# Designing a nanobody against TusC

The target is sulfurtransferase complex subunit TusC from Pseudomonadota.

Target sequence: MSTANTSAVTGSKPGQTAKTTVILFSQPPYDGQSSREAIDVMLSFAAYGQRVQPVFTGNGVFQLVKHQNPAKIGAKSPIKILSAPGLYGIEKVHIDRDSLLARGLTARDIFIDYDEVATSEISTLIHHADQVLIY

Starting nanobody, numbered sequentially along the chain: QVQLAESGGGLVQPGGSLRLSCSASGGFDNIILLGWYRQAPGKQRELVASILFVGGDTTNYADSVKGRFTISRDNVEKRVYLEMNNLKPEDTAVYYCNAVLSGGKYWGQGTQVTVSS

Here is the predicted structure of the unmutated complex.
């Protein structure tokens, strides 16, 4: 299975029933190990035809915050791959609105394009997902 | 291998209050999302309230219960509660607890709430 040109694969294949996996990022960006593992899982599930829905909530929203001093935190965050276009099977990042508000964060603070979602939307995604993984 | 048990249902007059409790055997600390759902006869099961354990106990409510119902969790007793105030006849339903964990989704058996004048 080749991933050499993921930008050319922009649509789902007709007639396939895609299983859905929600990946919840709820922890601050302490180490790159957890984020690297999450990315590995996401790419694997997407390569095998699953819809992968990354969701950032709680302190997980800090993994997406712009950094002016990368040597301190997230200097080489694996999460940055999610900003690349053409990641087949990986949905646009969802960020919990209440988590941003509670932490005083706005769109200017976030380095990735995202959909802002309510807690009700997150609950719906989790309830209907075929799998839910926490990182 | 989580088992959920609801309690606290019963018969109450309009305007009254009930407190539902959901307990989880063996898996409470690993719950991602816990929701209270209800189903009236002949109707689809609907979400009433939910609490997202990850990210700081963010809560969500159906519009029909906002301001009247409160969901909360007790980490010491390993329970989630639904405080139901100002109950109305349309709140009559079987109420179910649902827990989502990484290993699966689990439903309780349900507890009947009847609001009758």
């Amino acid at each position: 299975m080749s991933t050499a040109n993921t930008s050319a694969v922009t649509g789902s294949k007709p007639g396939q029933t895609a299983k859905t996996t929600v990946i919840l990022f709820s922890q601050p960006p302490y180490d790159g190990q957890s984020s690297r593992e999450a990315i590995d899982v996401m790419l694997s599930f997407a390569a095998y035809g699953q819809r992968v829905q990354p969701v950032f909530t709680g302190n997980g929203v800090f993994q997406l915050v712009k950094h002016q001093n990368p040597a301190k935190i997230g200097a080489k965050s694996p999460i940055k791959i999610l900003s690349a276009p053409g990641l087949y099977g990986i949905e646009k990042v969802h960020i919990d609105r209440d988590s941003l508000l509670a932490r005083g964060l706005t769109a200017r603070d976030i380095f990735i394009d995202y959909d802002e979602v309510a807690t009700s939307e997150i609950s719906t995604l989790i309830h209907h997902a075929d799998q839910v993984l926490i990182y | 291998q989580v088992q959920l048990a609801e309690s606290g249902g019963g018969l109450v007059q309009p305007g009254g209050s009930l407190r539902l409790s959901c307990s989880a055997s063996g898996g409470f600390d690993n719950i991602i999302l816990l929701g209270w759902y209800r189903q009236a006869p002949g109707k689809q099961r609907e979400l009433v309230a939910s609490i997202l354990f990850v990210g700081g106990d963010t809560t969500n409510y159906a519009d029909s219960v906002k301001g009247r119902f409160t969901i909360s969790r007790d980490n010491v007793e390993k329970r989630v509660y639904l405080e139901m105030n100002n109950l109305k006849p349309e709140d009559t339903a079987v109420y179910y607890c649902n827990a989502v964990l990484s290993g699966g989704k689990y439903w309780g058996q349900g507890t009947q709430v009847t609001v009758s004048s």

Every structure and binding effect described here is computed rather than measured.

## The contacts around target Val132 and Ser123

The starting nanobody serves as the template, meaning the best design so far. Its Asn98 grazes target His127, and its Ser102 hydrogen-bonds to the backbone of target Val132. Does binding rise after Asn98Gln and Ser102Val?

Prediction: No, it falls sharply, and no reliable pose emerges. Valine lacks serine's hydroxyl, which may cost the backbone bond, but the longer glutamine could also contribute.

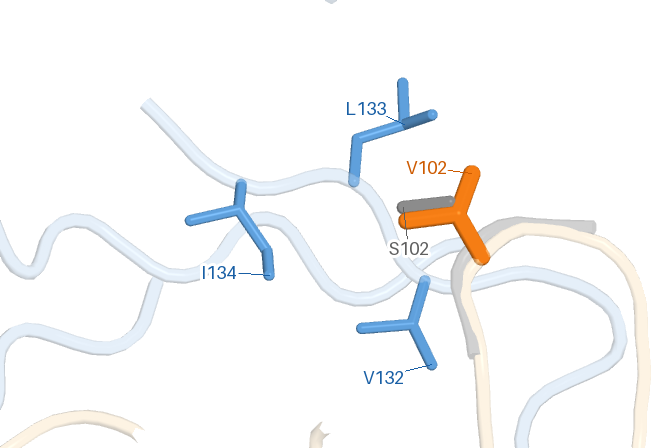
Ser102Val beside target Val132, Leu133 and Ile134, with the old side chain gray, the new one orange and target residues blue. Throughout, dashed lines are the polar contacts of just the one model drawn; the text counts only contacts that most of the models share.

Binder Ile32, in CDR1, rests against target Ile126, Val132 and Ile134. Does the Ile32Tyr design hold onto the target as well as the template does?

Prediction: No, it holds on far less well, and its placement is uncertain. Tyrosine's ring is probably too bulky for this hydrophobic patch.

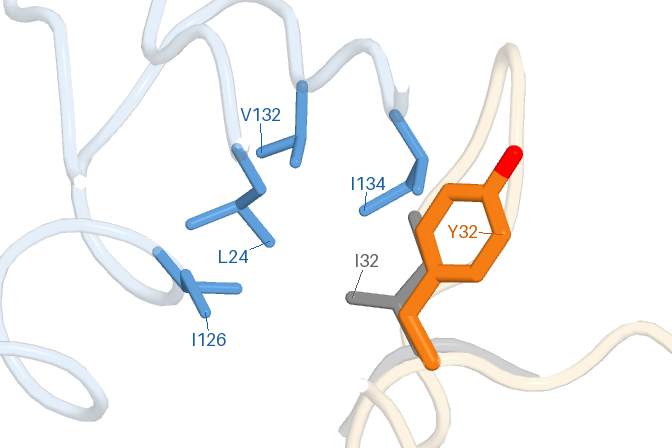
Ile32Tyr with target Leu24, Ile126, Val132 and Ile134.

In CDR2, Ser50 brushes target Ser123, while Leu52 lightly meets target Thr57, Ile122 and Ile126. What do Ser50Arg and Leu52Thr do to affinity?

Prediction: They reduce it greatly, leaving no dependable pose. Arginine may crowd the target helix, or threonine may supply too little nonpolar surface.

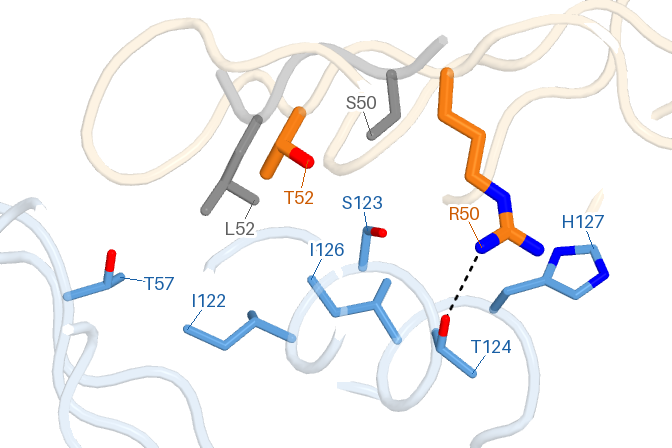
Ser50Arg and Leu52Thr with target Thr57, Ile122, Ser123 and Ile126.

Binder Gly55 just reaches target Gly58, while binder Ile32 covers the hydrophobic patch. Does combining Ile32Pro with Gly55Glu raise binding?

Prediction: It doesn't; it lowers it. The pose shifts, and Pro32 keeps only target Ile134. Glu55 hydrogen-bonds to target Ser99 and forms a salt bridge with target Arg103, but binder Leu33 and Trp107 lose contacts with the target helix. The new polar bonds apparently fail to repay the disturbed packing.

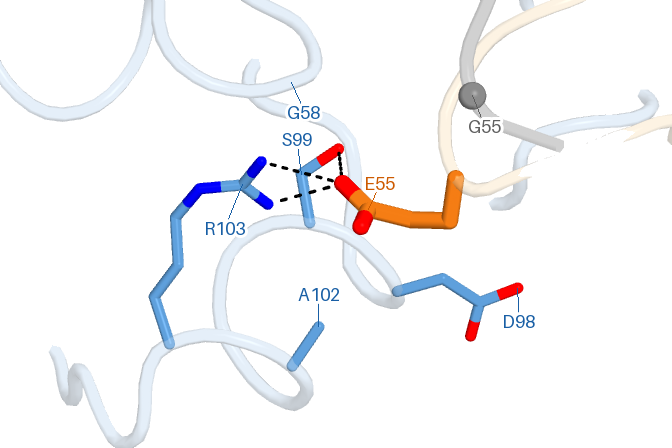
Gly55Glu near target Ser99, Ala102 and Arg103, with the old binder laid onto the new pose.

Binder Ser102, in CDR3, bonds to the target strand at Val132. What is the binding outcome of Ser102Tyr alone?

Prediction: A large reduction, with no trustworthy pose. Tyrosine keeps a hydroxyl, but probably holds it too far out to make serine's bond.

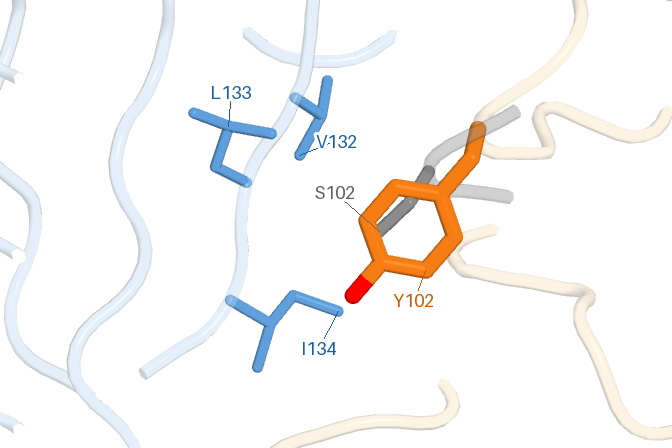
Ser102Tyr beside target Val132, Leu133 and Ile134.

Binder Val54 lies against target Leu24 and Ser26, binder Ile32 sits on the hydrophobic patch, and binder Ser50 skims target Ser123. Do Ile32Arg, Ser50Met and Val54Thr leave binding unchanged?

Prediction: No, binding goes down, and the new contacts cannot be assigned. Arginine's charge among nonpolar residues is a plausible cause, though its effect is not isolated.

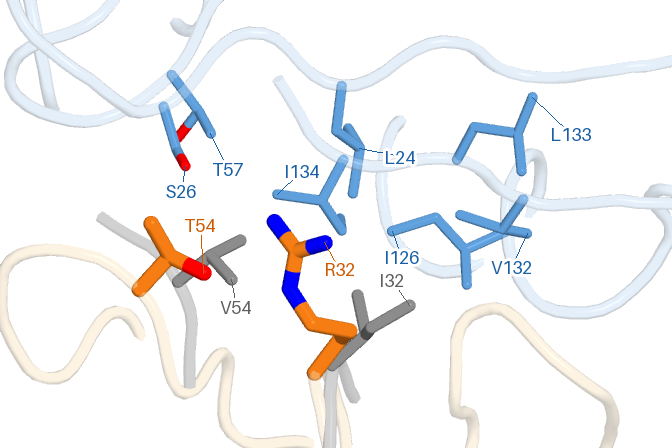
Val54Thr and Ile32Arg near target Leu24, Ser26, Ile126 and Ile134, with the variant laid onto the template's pose.

## The target helix and the CDR2 loop

Binder Leu33 leans on target Ser123 and Ile126. Does binding rise after Leu33Ile?

Prediction: No, it falls. Ile33 keeps both contacts and adds target His127, but binder Trp107 loses its contact with that histidine. Branching next to the backbone may fit this helix less well.

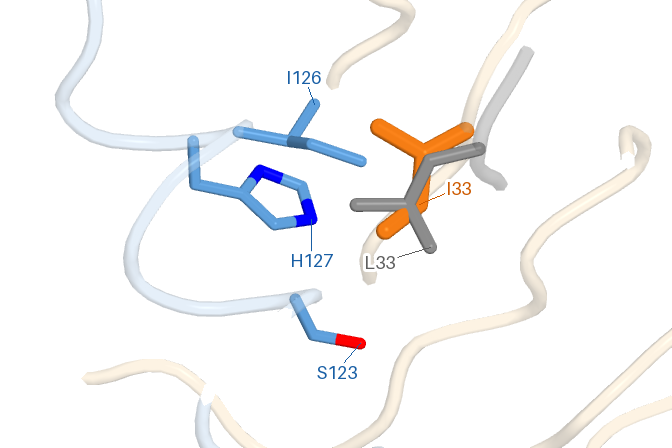
Leu33Ile against target Ser123, Ile126 and His127.

In the binder, Leu52 grazes target Thr57, Ile122 and Ile126, Thr59 has no consistent partner, and Ser102 bonds to target Val132. Does a design with Leu52Pro, Thr59Ala and Ser102Asn hold on as well as before?

Prediction: No, it holds on less well. Neither Pro52 nor Ala59 makes a lasting contact. Asn102 moves along the target strand, touching Leu133 and bonding to the backbone of Ile134, while binder Ile32 loses target Val132. Either this rearrangement or proline's constraint on CDR2 could be responsible.

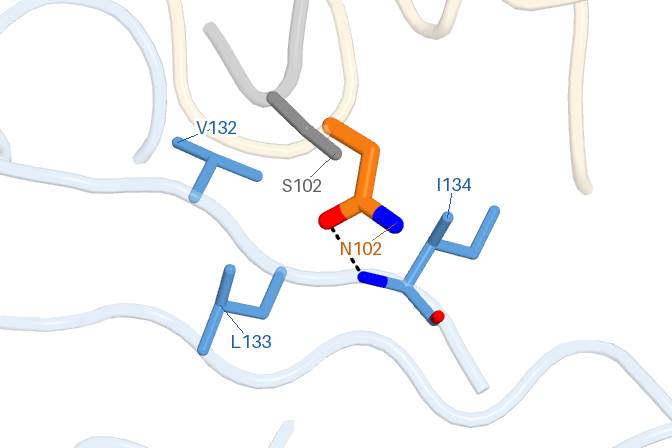
Ser102Asn beside target Val132, Leu133 and Ile134.

Binder Thr58 sits against target Thr119. What does Thr58Ala do to affinity?

Prediction: It raises it, and this design becomes the template. Ala58 touches the same target residue, so the contacts do not explain the gain.

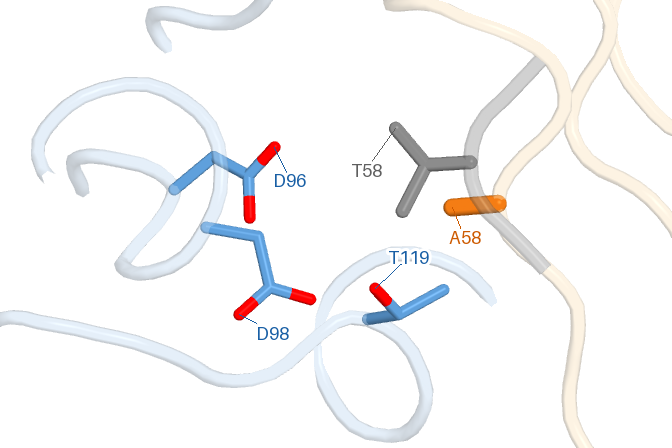
Thr58Ala with target Asp96, Asp98 and Thr119.

In this template, Leu52 brushes target Ile122 and Ile126, Gly55 skims target Thr57 and Gly58, and Ser102 keeps its backbone bond. Do Leu52Gln, Gly55Asp and Ser102Gly raise binding?

Prediction: They don't; they lower it. Gln52 hydrogen-bonds to target Ser123 and Asp55 meets target Asn59. However, Gly102 makes no bond to target Val132, and binder Lys105 loses its bond to the backbone of target His127. These losses may outweigh the gains.

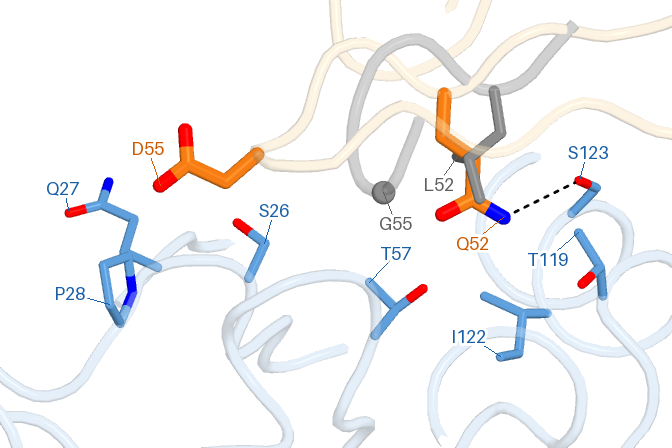
Leu52Gln and Gly55Asp with target Ser26, Thr57, Ile122 and Ser123.

## CDR1 and CDR3 around target Ile126

Binder Ile32 now rests on target Val132 and Ile134, Leu33 on target Ser123 and Ile126, and Val100 on target Ile126. What is the binding outcome of Ile32Arg, Leu33Gln and Val100Ile?

Prediction: A large reduction, without a credible pose. Making CDR1 polar where it faces nonpolar side chains is a likely cause, although the larger Ile100 may contribute.

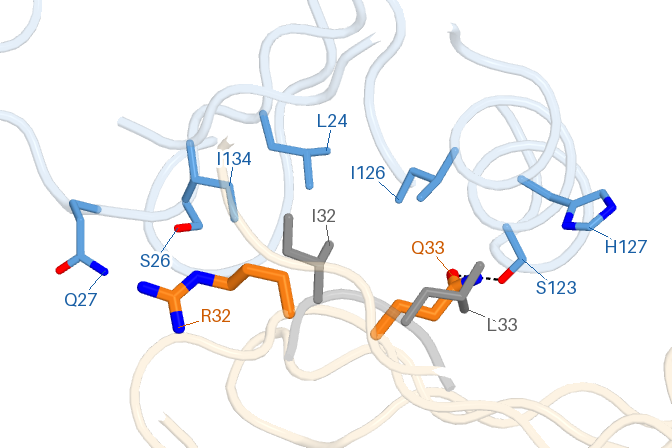
Ile32Arg and Leu33Gln with target Leu24, Ser123, Ile126 and Ile134.

Binder Thr59 lightly meets target Thr119, while binder Leu33 covers target Ser123 and Ile126. Do Leu33Ile and Thr59Glu leave binding unchanged?

Prediction: No, binding goes down. Ile33 again adds target His127, Glu59 stays peripheral, and binder Lys105 gains a bond to the backbone of target Ile126. The contacts offer no clear reason, but the result agrees with Leu33Ile alone.

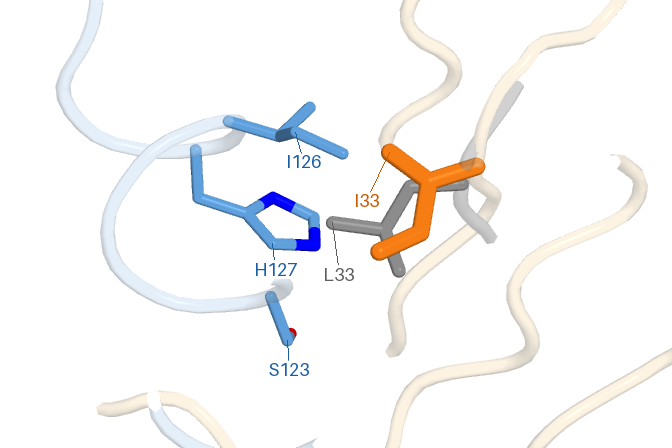
Leu33Ile beside target Ser123, Ile126 and His127.

Along the target helix, binder Leu33 touches Ser123 and Ile126, binder Ala58 touches Thr119, and binder Asn98 just reaches His127. Does binding rise after Leu33Phe, Ala58Leu and Asn98Thr?

Prediction: No, it falls steeply, and the binder cannot be placed reliably. The larger side chains at 33 and 58 may crowd the helix, though no single substitution can be blamed.

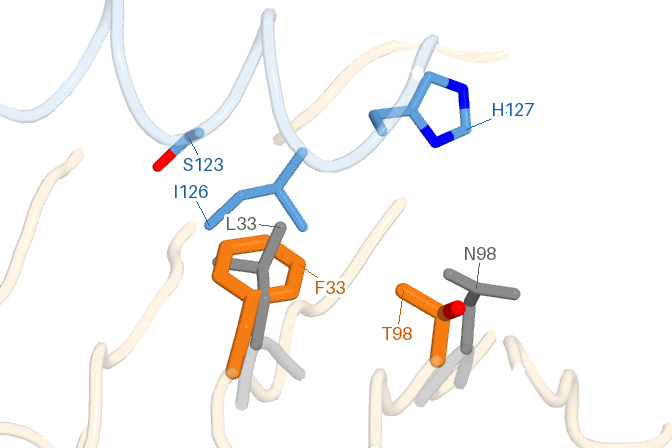
Leu33Phe and Asn98Thr with target Ser123, Ile126 and His127.

## CDR2 between target Thr57 and Ser123

Binder Ser50 makes only faint contact with target Ser123, as does binder Gly55 with target Thr57 and Gly58. Does a design with Ser50Thr and Gly55Ser hold on as well as before?

Prediction: Yes, and even better, so it becomes the template. Ser55 hydrogen-bonds to target Thr57, Asp96 and Ser99, while Thr50 still only grazes target Ser123. A small hydroxyl seems to suit that polar patch, but either substitution may contribute.

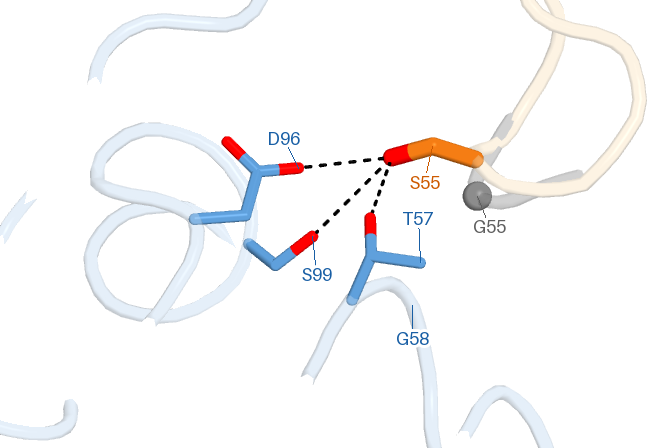
Gly55Ser with target Thr57, Gly58, Asp96 and Ser99.

Binder Val54 now lies against target Ile134. What does Val54Ala do to affinity?

Prediction: It leaves it about the same, and the template keeps valine. Ala54 lightly touches target Leu24, Ser26, Thr57 and Ile134, so valine's extra bulk apparently adds little.

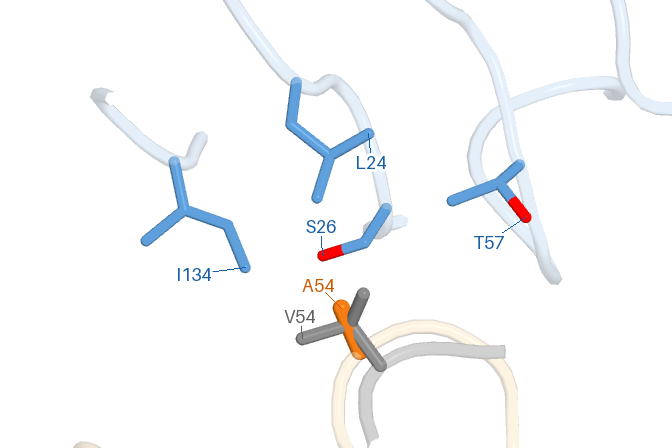
Val54Ala with target Leu24, Ser26, Thr57 and Ile134.

Binder Leu52 skims target Thr119, Ile122, Ser123 and Ile126, Val54 meets target Ile134, and Val100 rests on target Ile126 and Val132. Do Leu52Ile, Val54Ala and Val100Thr raise binding?

Prediction: They do, and all are kept. Ile52 settles against target Ile122 and Ser123, Ala54 meets target Leu24, and Thr100 retains target Ile126. Binder Thr50 gains a hydrogen bond to target Ser123 and Leu33 reaches target His127, though Ser55 loses its bond to target Asp96. A closer fit along the helix may explain the gain. Val54Ala alone changes little, which points toward the other substitutions or the combination.

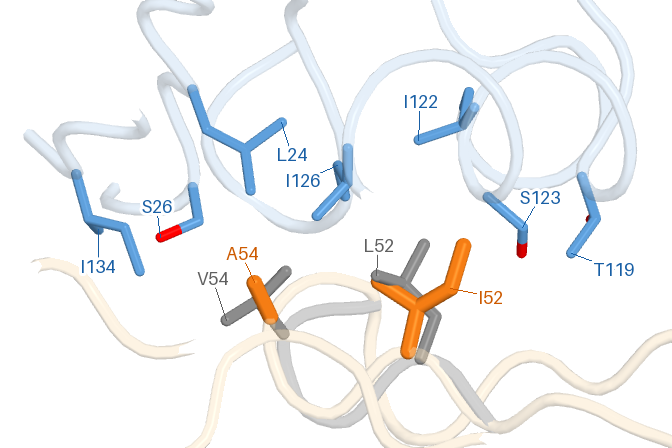
Leu52Ile and Val54Ala with target Leu24, Ile122, Ser123 and Ile134.

## The whole interface

The best design carries Ser50Thr, Leu52Ile, Val54Ala, Gly55Ser, Thr58Ala and Val100Thr. It is predicted to bind far better than the starting nanobody, with a confidently modelled interface.

Final sequence: QVQLAESGGGLVQPGGSLRLSCSASGGFDNIILLGWYRQAPGKQRELVATIIFASGDATNYADSVKGRFTISRDNVEKRVYLEMNNLKPEDTAVYYCNATLSGGKYWGQGTQVTVSS

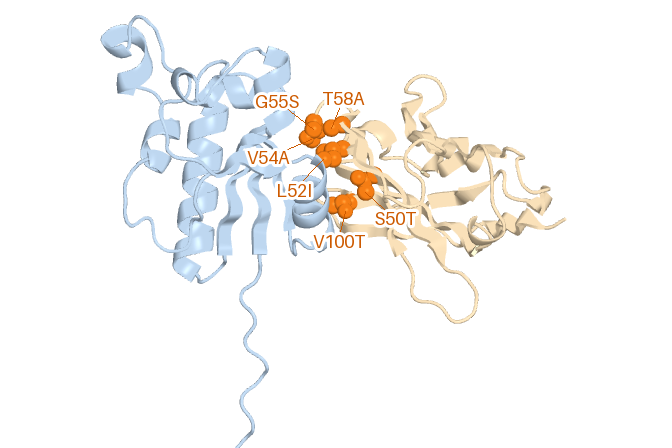
The final complex, with the target pale blue, the binder pale orange and side chains that differ from the start as orange spheres.

What does TusC want from a binder? The predictions favor an aliphatic core, with binder Ile32 on target Ile126, Val132 and Ile134, and binder Leu33 along the helix. Around it, the best design keeps hydrogen bonds from Ser102 and Lys105 to the target backbone, and from Tyr37 and Asn98 to target His127.

In CDR2, they favor compact side chains: small hydroxyls at 50 and 55 facing target Ser123 and Thr57, isoleucine at 52, and alanine at 58. Binder position 54 accepts valine or alanine, and 100 accepts valine or threonine. The choices at 50, 52, 55 and 100 are supported only in combination.

The predictions argue against tyrosine at binder 32 or 102, and against even isoleucine at 33. Every design that changes one of these three positions fares worse, even when it gains hydrogen bonds or a salt bridge elsewhere.